Biochemist: This site on a DUF6894 domain-containing protein mixes greasy strand side chains and exposed backbone with charged groups. How does an antibody cover the first without leaving the others short of polar partners?

The target sequence is MPHYHLNIYNGHGDTPDAEGRDFPDQAAAHEQAIAGIRSMLSEEALTGAIDLCGRIEIVADDGAIVAVVPFSDAVAIRSPHPPA

The starting Fv is VH: QVQLVESGGGVVQPGRSLRLSCAASGFTVTTFEMHWVRQAPGKGLEWVALISGDGSNKYYADSVKGRFTISRDNSKNTVYLQVNTLRAEDTALYYCARALTLGNPKYAGSFLYWGQGTLVTVSS VL: QSVLTQPPSVSAAPGQMVTISCSGSSSNIGSNYVSWYQHLPGTAPKLLIYDDSSRLSGIPDRFSGSKSGTSVTLGITGLQTGDEADYYCGTWDISLNRAVFGGGTKLTVL

Folding the sequences together gives this model.
């Protein structure tokens, strides 16, 4: 099973995933990245803000990036339209 | 490790057809946008076509619309480019490229993995 | 004509710096993130920078990217002979509905 690290980059600095995890494939790592972003955004929302400026880099043990998951991929934002 | 291997290029006469293949390993082609980019001799990079991860969207450069068709075989983890009605200006090294993201529009021009290319020469 | 405009060549001595410009429009650079590629002859293009300014893993910090309006710039400091290559900017164009590249810039280290 490939081993990946899910490193977080946002406006507050870098949060490396030193241990990493085994995943069945890159799609599974991507699903975990989405879940992690949603968890972070949910917690941030408790303080009255959501900042979509950020990404997770999915990185192999040799340090190579294998994919990027922008925070905007984790949620769908629907804004109200102005009144007609 | 991620690897993309193109094949199917060759020397052909104008008006003939080829099918280019891009065999992927290290990831599943249905996960990411897959692209074809070509480089004519002595020229720069020219984007050719894409297929979205779910297969629902295919886009083509104007220079190849109606003549080229992108497709894939998920069971072989392979992307194809059917190149029909070849012209001299289609002579190029054809690269397969995998997108950096799964299909985020802001990153649509970002290609992380590239193959070594397959050469198509259109010569009478 | 390339949709994105780059100088055809730049040069500088080892240890010095260069900048490579890439100019576009509101439908491409002004709307979407820009990537920079290094292309050594006989090899595949290599992604250096994505989202205007983020370096891929293993890319030295002497490579930098920035955006101002509808233009982006690749900066390379501490030039080495191994940096000789063609450099391309690339992005998505929302009017043309396709990926677009600059014409490429040949860097010579003298």

Structural biologist: All structures and binding outcomes here are computed predictions, not measurements. Numbering runs sequentially along each chain. Residues marked heavy or light are the antibody's, and the rest are the target's. Each variant is compared with the template, the leading design at that point.

Biochemist: What comes of heavy p.Leu102Phe in CDR-H3 with light p.Asp52Asn in CDR-L2?

Structural biologist: The pair is predicted to be strongly advantageous and becomes the template. Heavy Leu102 meets only His30, whereas phenylalanine also reaches Ile58, Ala67 and Val69, plausibly filling a hydrophobic patch between helix and strands. Light position 52 has no lasting contact either way, though this variant alone cannot apportion credit.

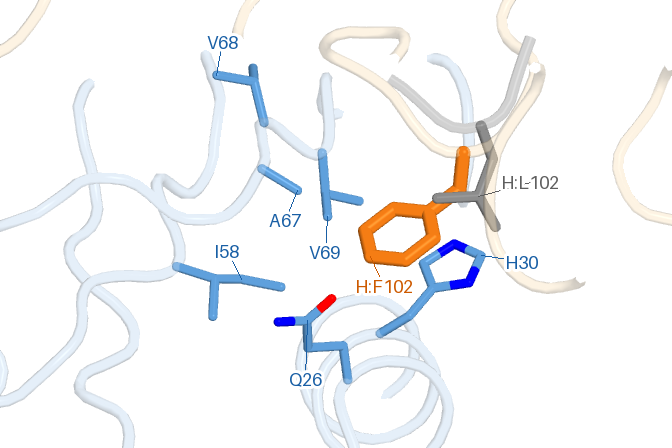
Heavy p.Leu102Phe is shown near His30, Ile58, Ala67 and Val69, with the old side chain gray, the new one orange and target residues blue. Each close-up shows one of several predicted models, with close polar atoms joined by dashes; only those that persist from model to model count as bonds in the text.

Biochemist: And heavy p.Arg98Tyr, in CDR-H3?

Structural biologist: It is predicted to be severely damaging. Arginine hydrogen-bonds to the Val66 backbone, and with tyrosine the complex cannot be placed reliably. A rigid ring probably cannot stand in for that long, flexible donor.

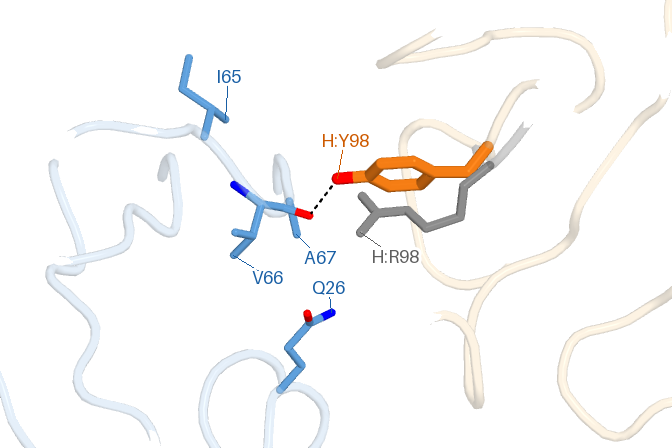
Heavy p.Arg98Tyr is shown with Gln26, Ile65, Val66 and Ala67.

Biochemist: What about heavy p.Ser56Asp in CDR-H2?

Structural biologist: That is predicted to be tolerated, with no real change, so the template stands. Neither residue engages the target, which presumably leaves the added charge in solvent.

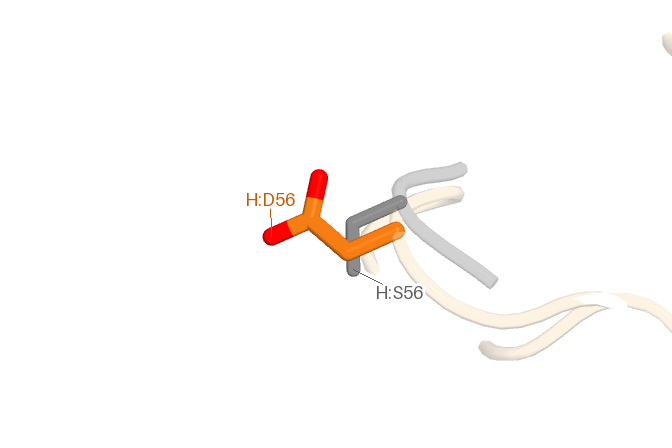
Heavy p.Ser56Asp is shown with no target residue close enough to draw.

Biochemist: How does light p.Leu56Ile in CDR-L2 fare?

Structural biologist: The swap is predicted to be advantageous and is kept. Both isomers rest against Ile65. Different branching may fit better, but the contacts do not explain the gain.

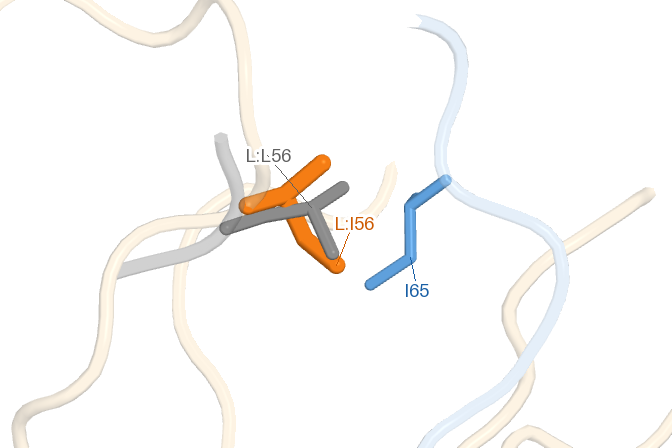
Light p.Leu56Ile is shown beside Ile65.

Biochemist: What does heavy p.Asn104Leu do in CDR-H3?

Structural biologist: The prediction is that it is very damaging. Asparagine lies against Pro70 and Asp73 and hydrogen-bonds to Ser72 and Asp73. Leucine leaves the binding mode uncertain, likely because it has similar bulk but nothing to offer those polar groups.

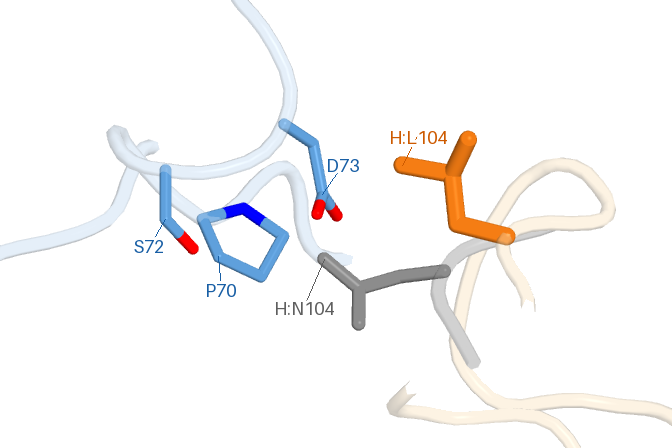
Heavy p.Asn104Leu is shown with Pro70, Ser72 and Asp73.

Biochemist: And heavy p.Phe27His in CDR-H1?

Structural biologist: This is predicted to be damaging. Either ring only grazes Gln26, yet heavy Gly26 loses its backbone hydrogen bond to Gln26, and heavy Leu112 leaves Val66. The phenylalanine may support the surrounding loops.

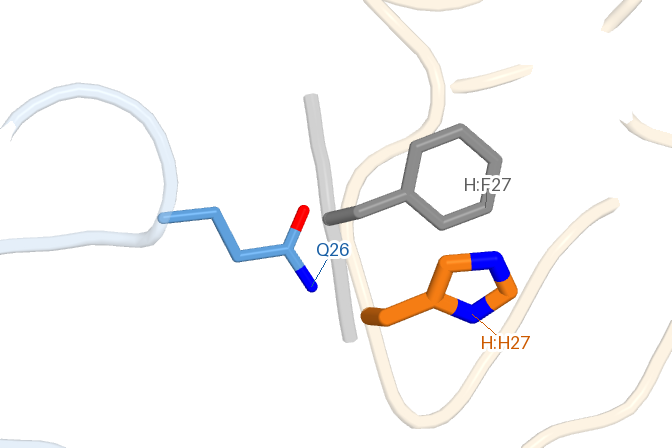
Heavy p.Phe27His is shown near Gln26.

Biochemist: What happens with light p.Ser54Thr in CDR-L2?

Structural biologist: It is predicted to be tolerated, making little difference, and is not kept. Serine's hydrogen bond to Arg55 gives way to faint contact with Arg55 and Glu57, suggesting that the bond contributes little.

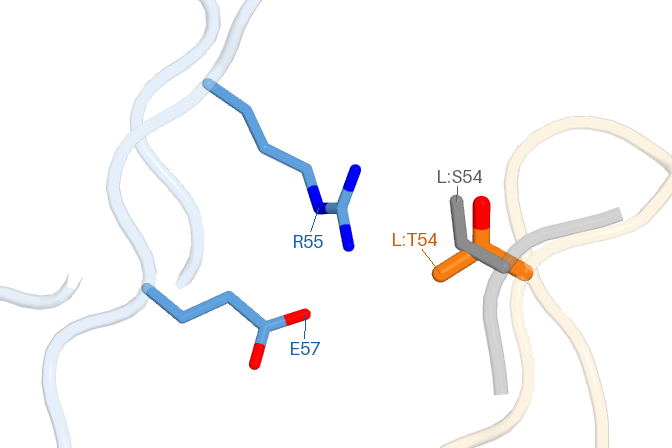
Light p.Ser54Thr is shown with Arg55 and Glu57.

Biochemist: Take heavy p.Phe102Val and p.Tyr113Met, both in CDR-H3, with light p.Leu56Ile's position changed again by p.Ile56Trp.

Structural biologist: Together they are predicted to be severely damaging, and no dependable arrangement emerges. The set removes the ring on the hydrophobic patch and heavy Tyr113's hydrogen bond to the Ile65 backbone, while adding bulk where light Ile56 meets Ile65. Any of these could be responsible.

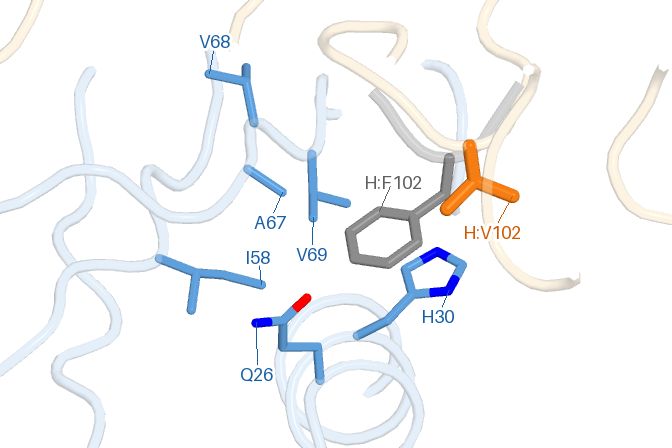
Heavy p.Phe102Val is laid onto the template's pose near His30, Ile58, Ala67 and Val69.

Biochemist: What about the reversion heavy p.Phe102Leu alone?

Structural biologist: Going back is predicted to be strongly damaging. Leucine retains His30 but gives up Ile58, Ala67 and Val69. Since light Asn52 stays, this isolates the phenylalanine's value, probably its reach across the patch.

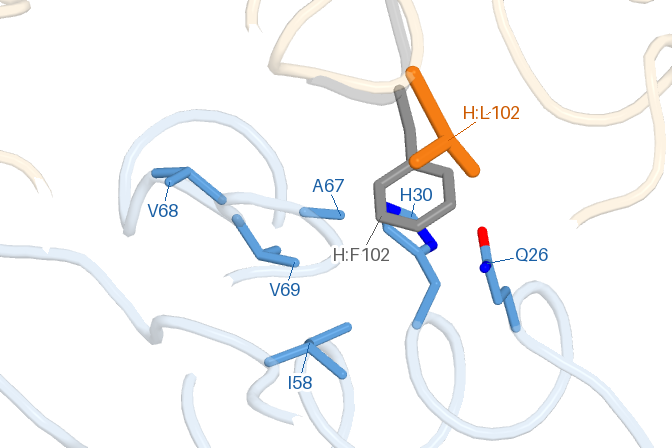
Heavy p.Phe102Leu is shown with His30, Ile58, Ala67 and Val69.

Biochemist: And heavy p.Thr31Glu in CDR-H1, heavy p.Thr101Gly in CDR-H3 and light p.Asn97Lys in CDR-L3?

Structural biologist: That combination is predicted to be very damaging, with no trustworthy placement. In the template, heavy Thr31 touches Ala27, heavy Thr101 covers Val68 and Pro70, and light Asn97 has no regular partner. Charge beside alanine or a looser, barer loop could hurt, but the effects cannot be separated.

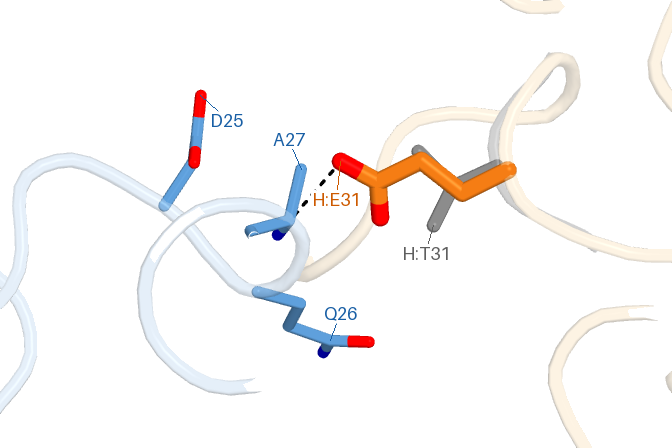
Heavy p.Thr31Glu is shown with Asp25, Gln26 and Ala27.

Biochemist: How about heavy p.Tyr113Phe?

Structural biologist: Removing the hydroxyl is predicted to be advantageous, and this becomes the template. The hydrogen bond to the Ile65 backbone goes, and the ring settles against Val66. Nonpolar contact seems worth more here than that bond.

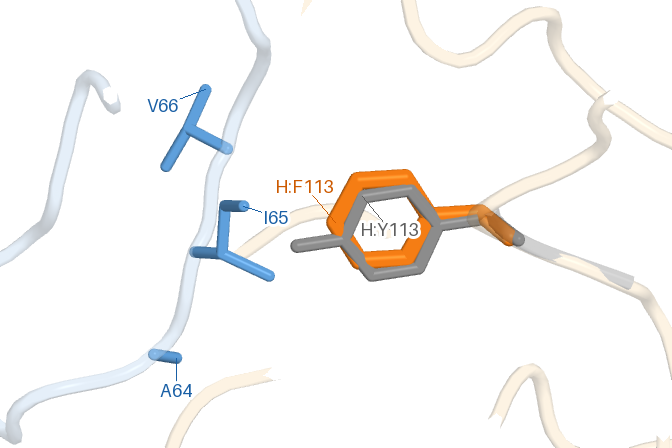
Heavy p.Tyr113Phe is shown with Ala64, Ile65 and Val66.

Biochemist: What of heavy p.Thr101Arg and p.Leu112Arg in CDR-H3, plus light p.Ser57Tyr in CDR-L2?

Structural biologist: They are predicted to be severely damaging, leaving the complex unresolved. The arginines replace residues lying on nonpolar surface: heavy Thr101 on Val68 and Pro70, heavy Leu112 on Ile65 and Val66. Burying charge there is plausibly costly, but light Ser57, which hydrogen-bonds to the Gly63 backbone, changes too.

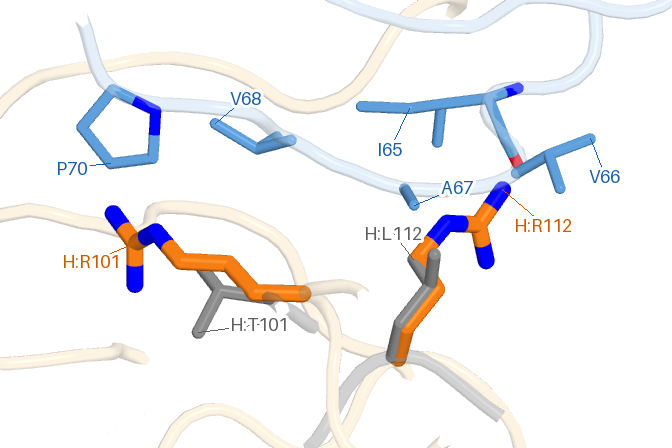
Heavy p.Thr101Arg and p.Leu112Arg are laid onto the template's pose near Ile65, Val66, Val68 and Pro70.

Biochemist: And heavy p.Phe32Tyr in CDR-H1, with heavy p.Arg98Met and p.Phe113Val?

Structural biologist: This variant is predicted to be strongly damaging. Heavy Tyr32 keeps Gln26, loses Ala67 and gains a hydrogen bond to the Val66 backbone. Heavy Met98 loses arginine's bond to that backbone and merely brushes Val66, heavy Val113 loses contact, and heavy Phe102 slips off Ile58. The new bond apparently cannot offset the combined losses.

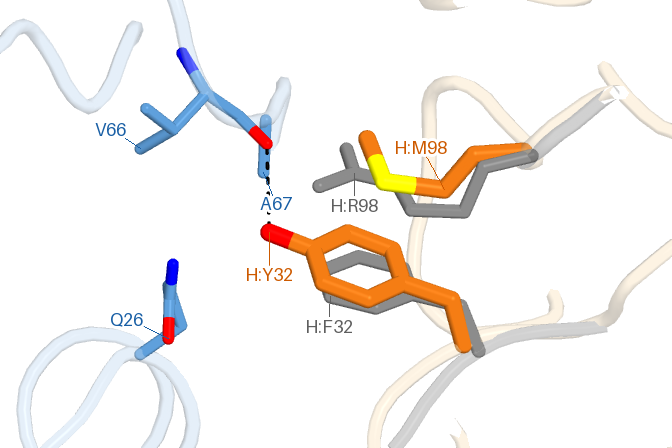
Heavy p.Phe32Tyr and p.Arg98Met are shown with Gln26, Val66 and Ala67.

Biochemist: What about heavy p.Phe27Tyr with light p.Tyr50Leu, a framework position?

Structural biologist: The prediction is strongly damaging for the pair. Light Tyr50 hydrogen-bonds to Arg55 and Glu57 and lies against Arg55 and Val68, while leucine keeps only nonpolar contact with Arg55. Heavy Tyr27 gains a backbone hydrogen bond to Gln26 and reaches Ala60, Asp62, Ala64 and Val66. Meanwhile heavy Gly26, Thr31 and Phe32 lose contacts with the target's helix, and light Ser57 meets Tyr9 and Glu57. This suggests a shifted binding mode, attributable to neither mutation alone.

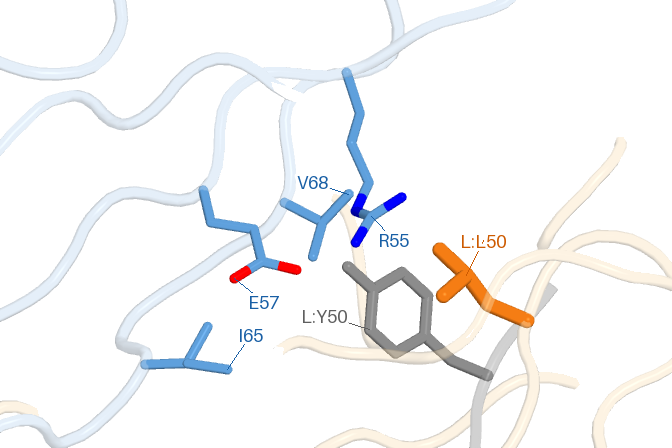
Light p.Tyr50Leu is shown with Arg55, Glu57, Ile65 and Val68.

Biochemist: And light p.Tyr50Pro?

Structural biologist: Proline is predicted to be damaging. It keeps none of tyrosine's contacts with Arg55, Glu57 or Val68, presumably for want of both reach and a hydroxyl.

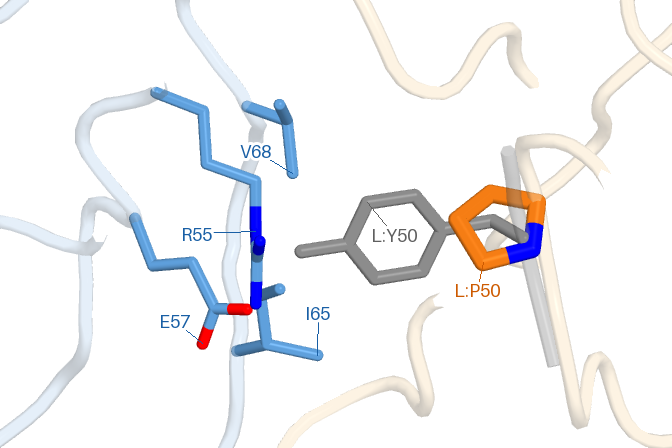
Light p.Tyr50Pro is shown with Arg55, Glu57, Ile65 and Val68.

Biochemist: What does heavy p.Thr101Arg do by itself?

Structural biologist: Even alone it is predicted to be severely damaging. Threonine fits against Val68 and Pro70, but arginine yields no credible docking. That nonpolar spot probably cannot accommodate a long, charged side chain.

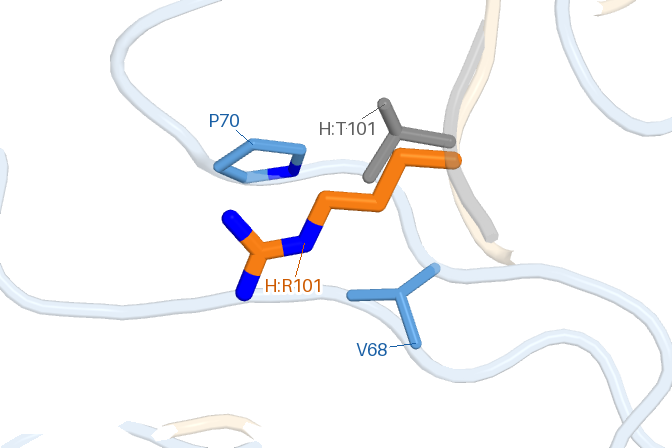
Heavy p.Thr101Arg is shown with Val68 and Pro70.

Biochemist: How do heavy p.Glu33Asp in CDR-H1 and light p.Ser54Phe and p.Ser57Asn fare together?

Structural biologist: They are predicted to be advantageous, and all are kept. Light Phe54 lies against Arg55, which serine by now hardly reaches, and aromatic rings often pair well with arginine. Light Asn57 preserves the hydrogen bond to the Gly63 backbone and picks up Ile65, as light Ile56 lets go of it. Heavy position 33 remains out of contact. The credit belongs to the set.

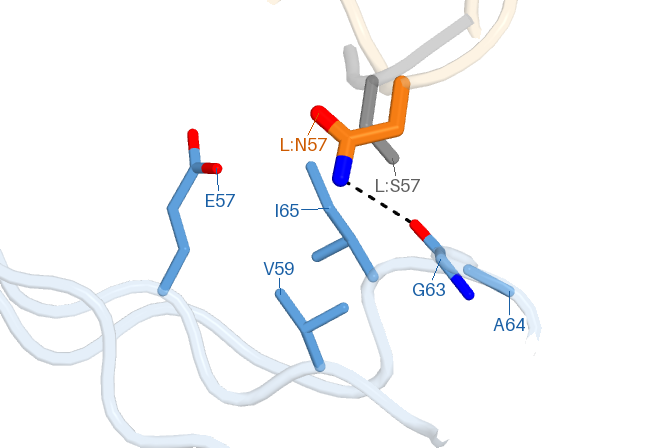
Light p.Ser57Asn is shown with Glu57, Val59, Gly63, Ala64 and Ile65.

Biochemist: And light p.Tyr50Arg?

Structural biologist: It is predicted to be very damaging, and the complex loses any well-defined geometry. Arginine might pair with Glu57, but it would face the like charge of Arg55 and lacks the ring that covers Val68.

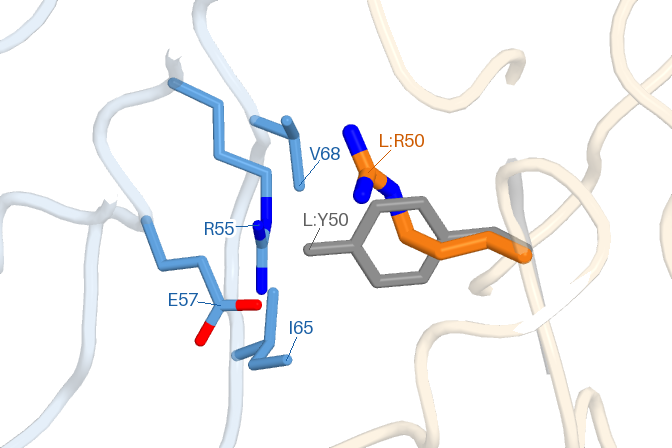
Light p.Tyr50Arg is laid onto the template's pose near Arg55, Glu57, Ile65 and Val68.

Biochemist: Which design leads overall?

Structural biologist: The one carrying heavy p.Glu33Asp, p.Leu102Phe and p.Tyr113Phe with light p.Asp52Asn, p.Ser54Phe, p.Leu56Ile and p.Ser57Asn. It is predicted to be far better than the start, with a confidently modelled interface.

Its sequence is VH: QVQLVESGGGVVQPGRSLRLSCAASGFTVTTFDMHWVRQAPGKGLEWVALISGDGSNKYYADSVKGRFTISRDNSKNTVYLQVNTLRAEDTALYYCARALTFGNPKYAGSFLFWGQGTLVTVSS VL: QSVLTQPPSVSAAPGQMVTISCSGSSSNIGSNYVSWYQHLPGTAPKLLIYDNSFRINGIPDRFSGSKSGTSVTLGITGLQTGDEADYYCGTWDISLNRAVFGGGTKLTVL

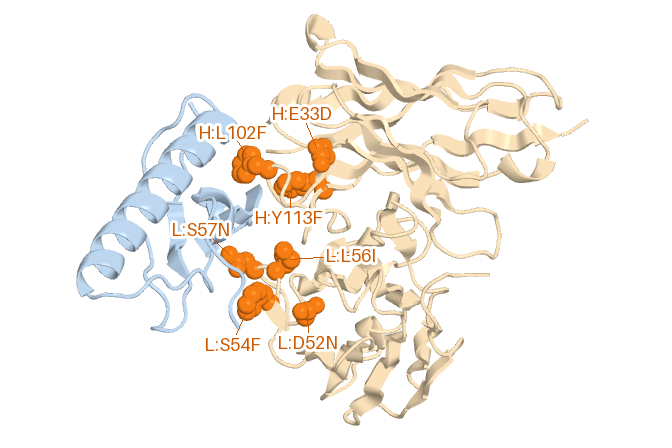
The final complex is shown with the target pale blue, the binder pale orange and side chains differing from the start as orange spheres.

Biochemist: So what does this target want from a binder?

Structural biologist: The predictions favor a nonpolar center supplied mainly by CDR-H3. That means phenylalanine at heavy 102 for His30, Ile58, Ala67 and Val69, phenylalanine at heavy 113 for Val66, and compact threonine at heavy 101 for Val68 and Pro70. Heavy Leu100 pairs backbone to backbone with Val68, and heavy Leu112 covers Ile65 and Val66, though neither is varied alone.

Around that center they favor specific polar partners: heavy Arg98 for the Val66 backbone and Gln26, heavy Asn104 for Asp73, and light Tyr50 for Arg55 and Glu57. Heavy Phe27 seems useful as support, and light Phe54 and Asn57 belong to a favored combination at the edge. The predictions argue against shrinking heavy Phe102, putting arginine over the nonpolar strand, or replacing those polar anchors with side chains that cannot reproduce their bonds.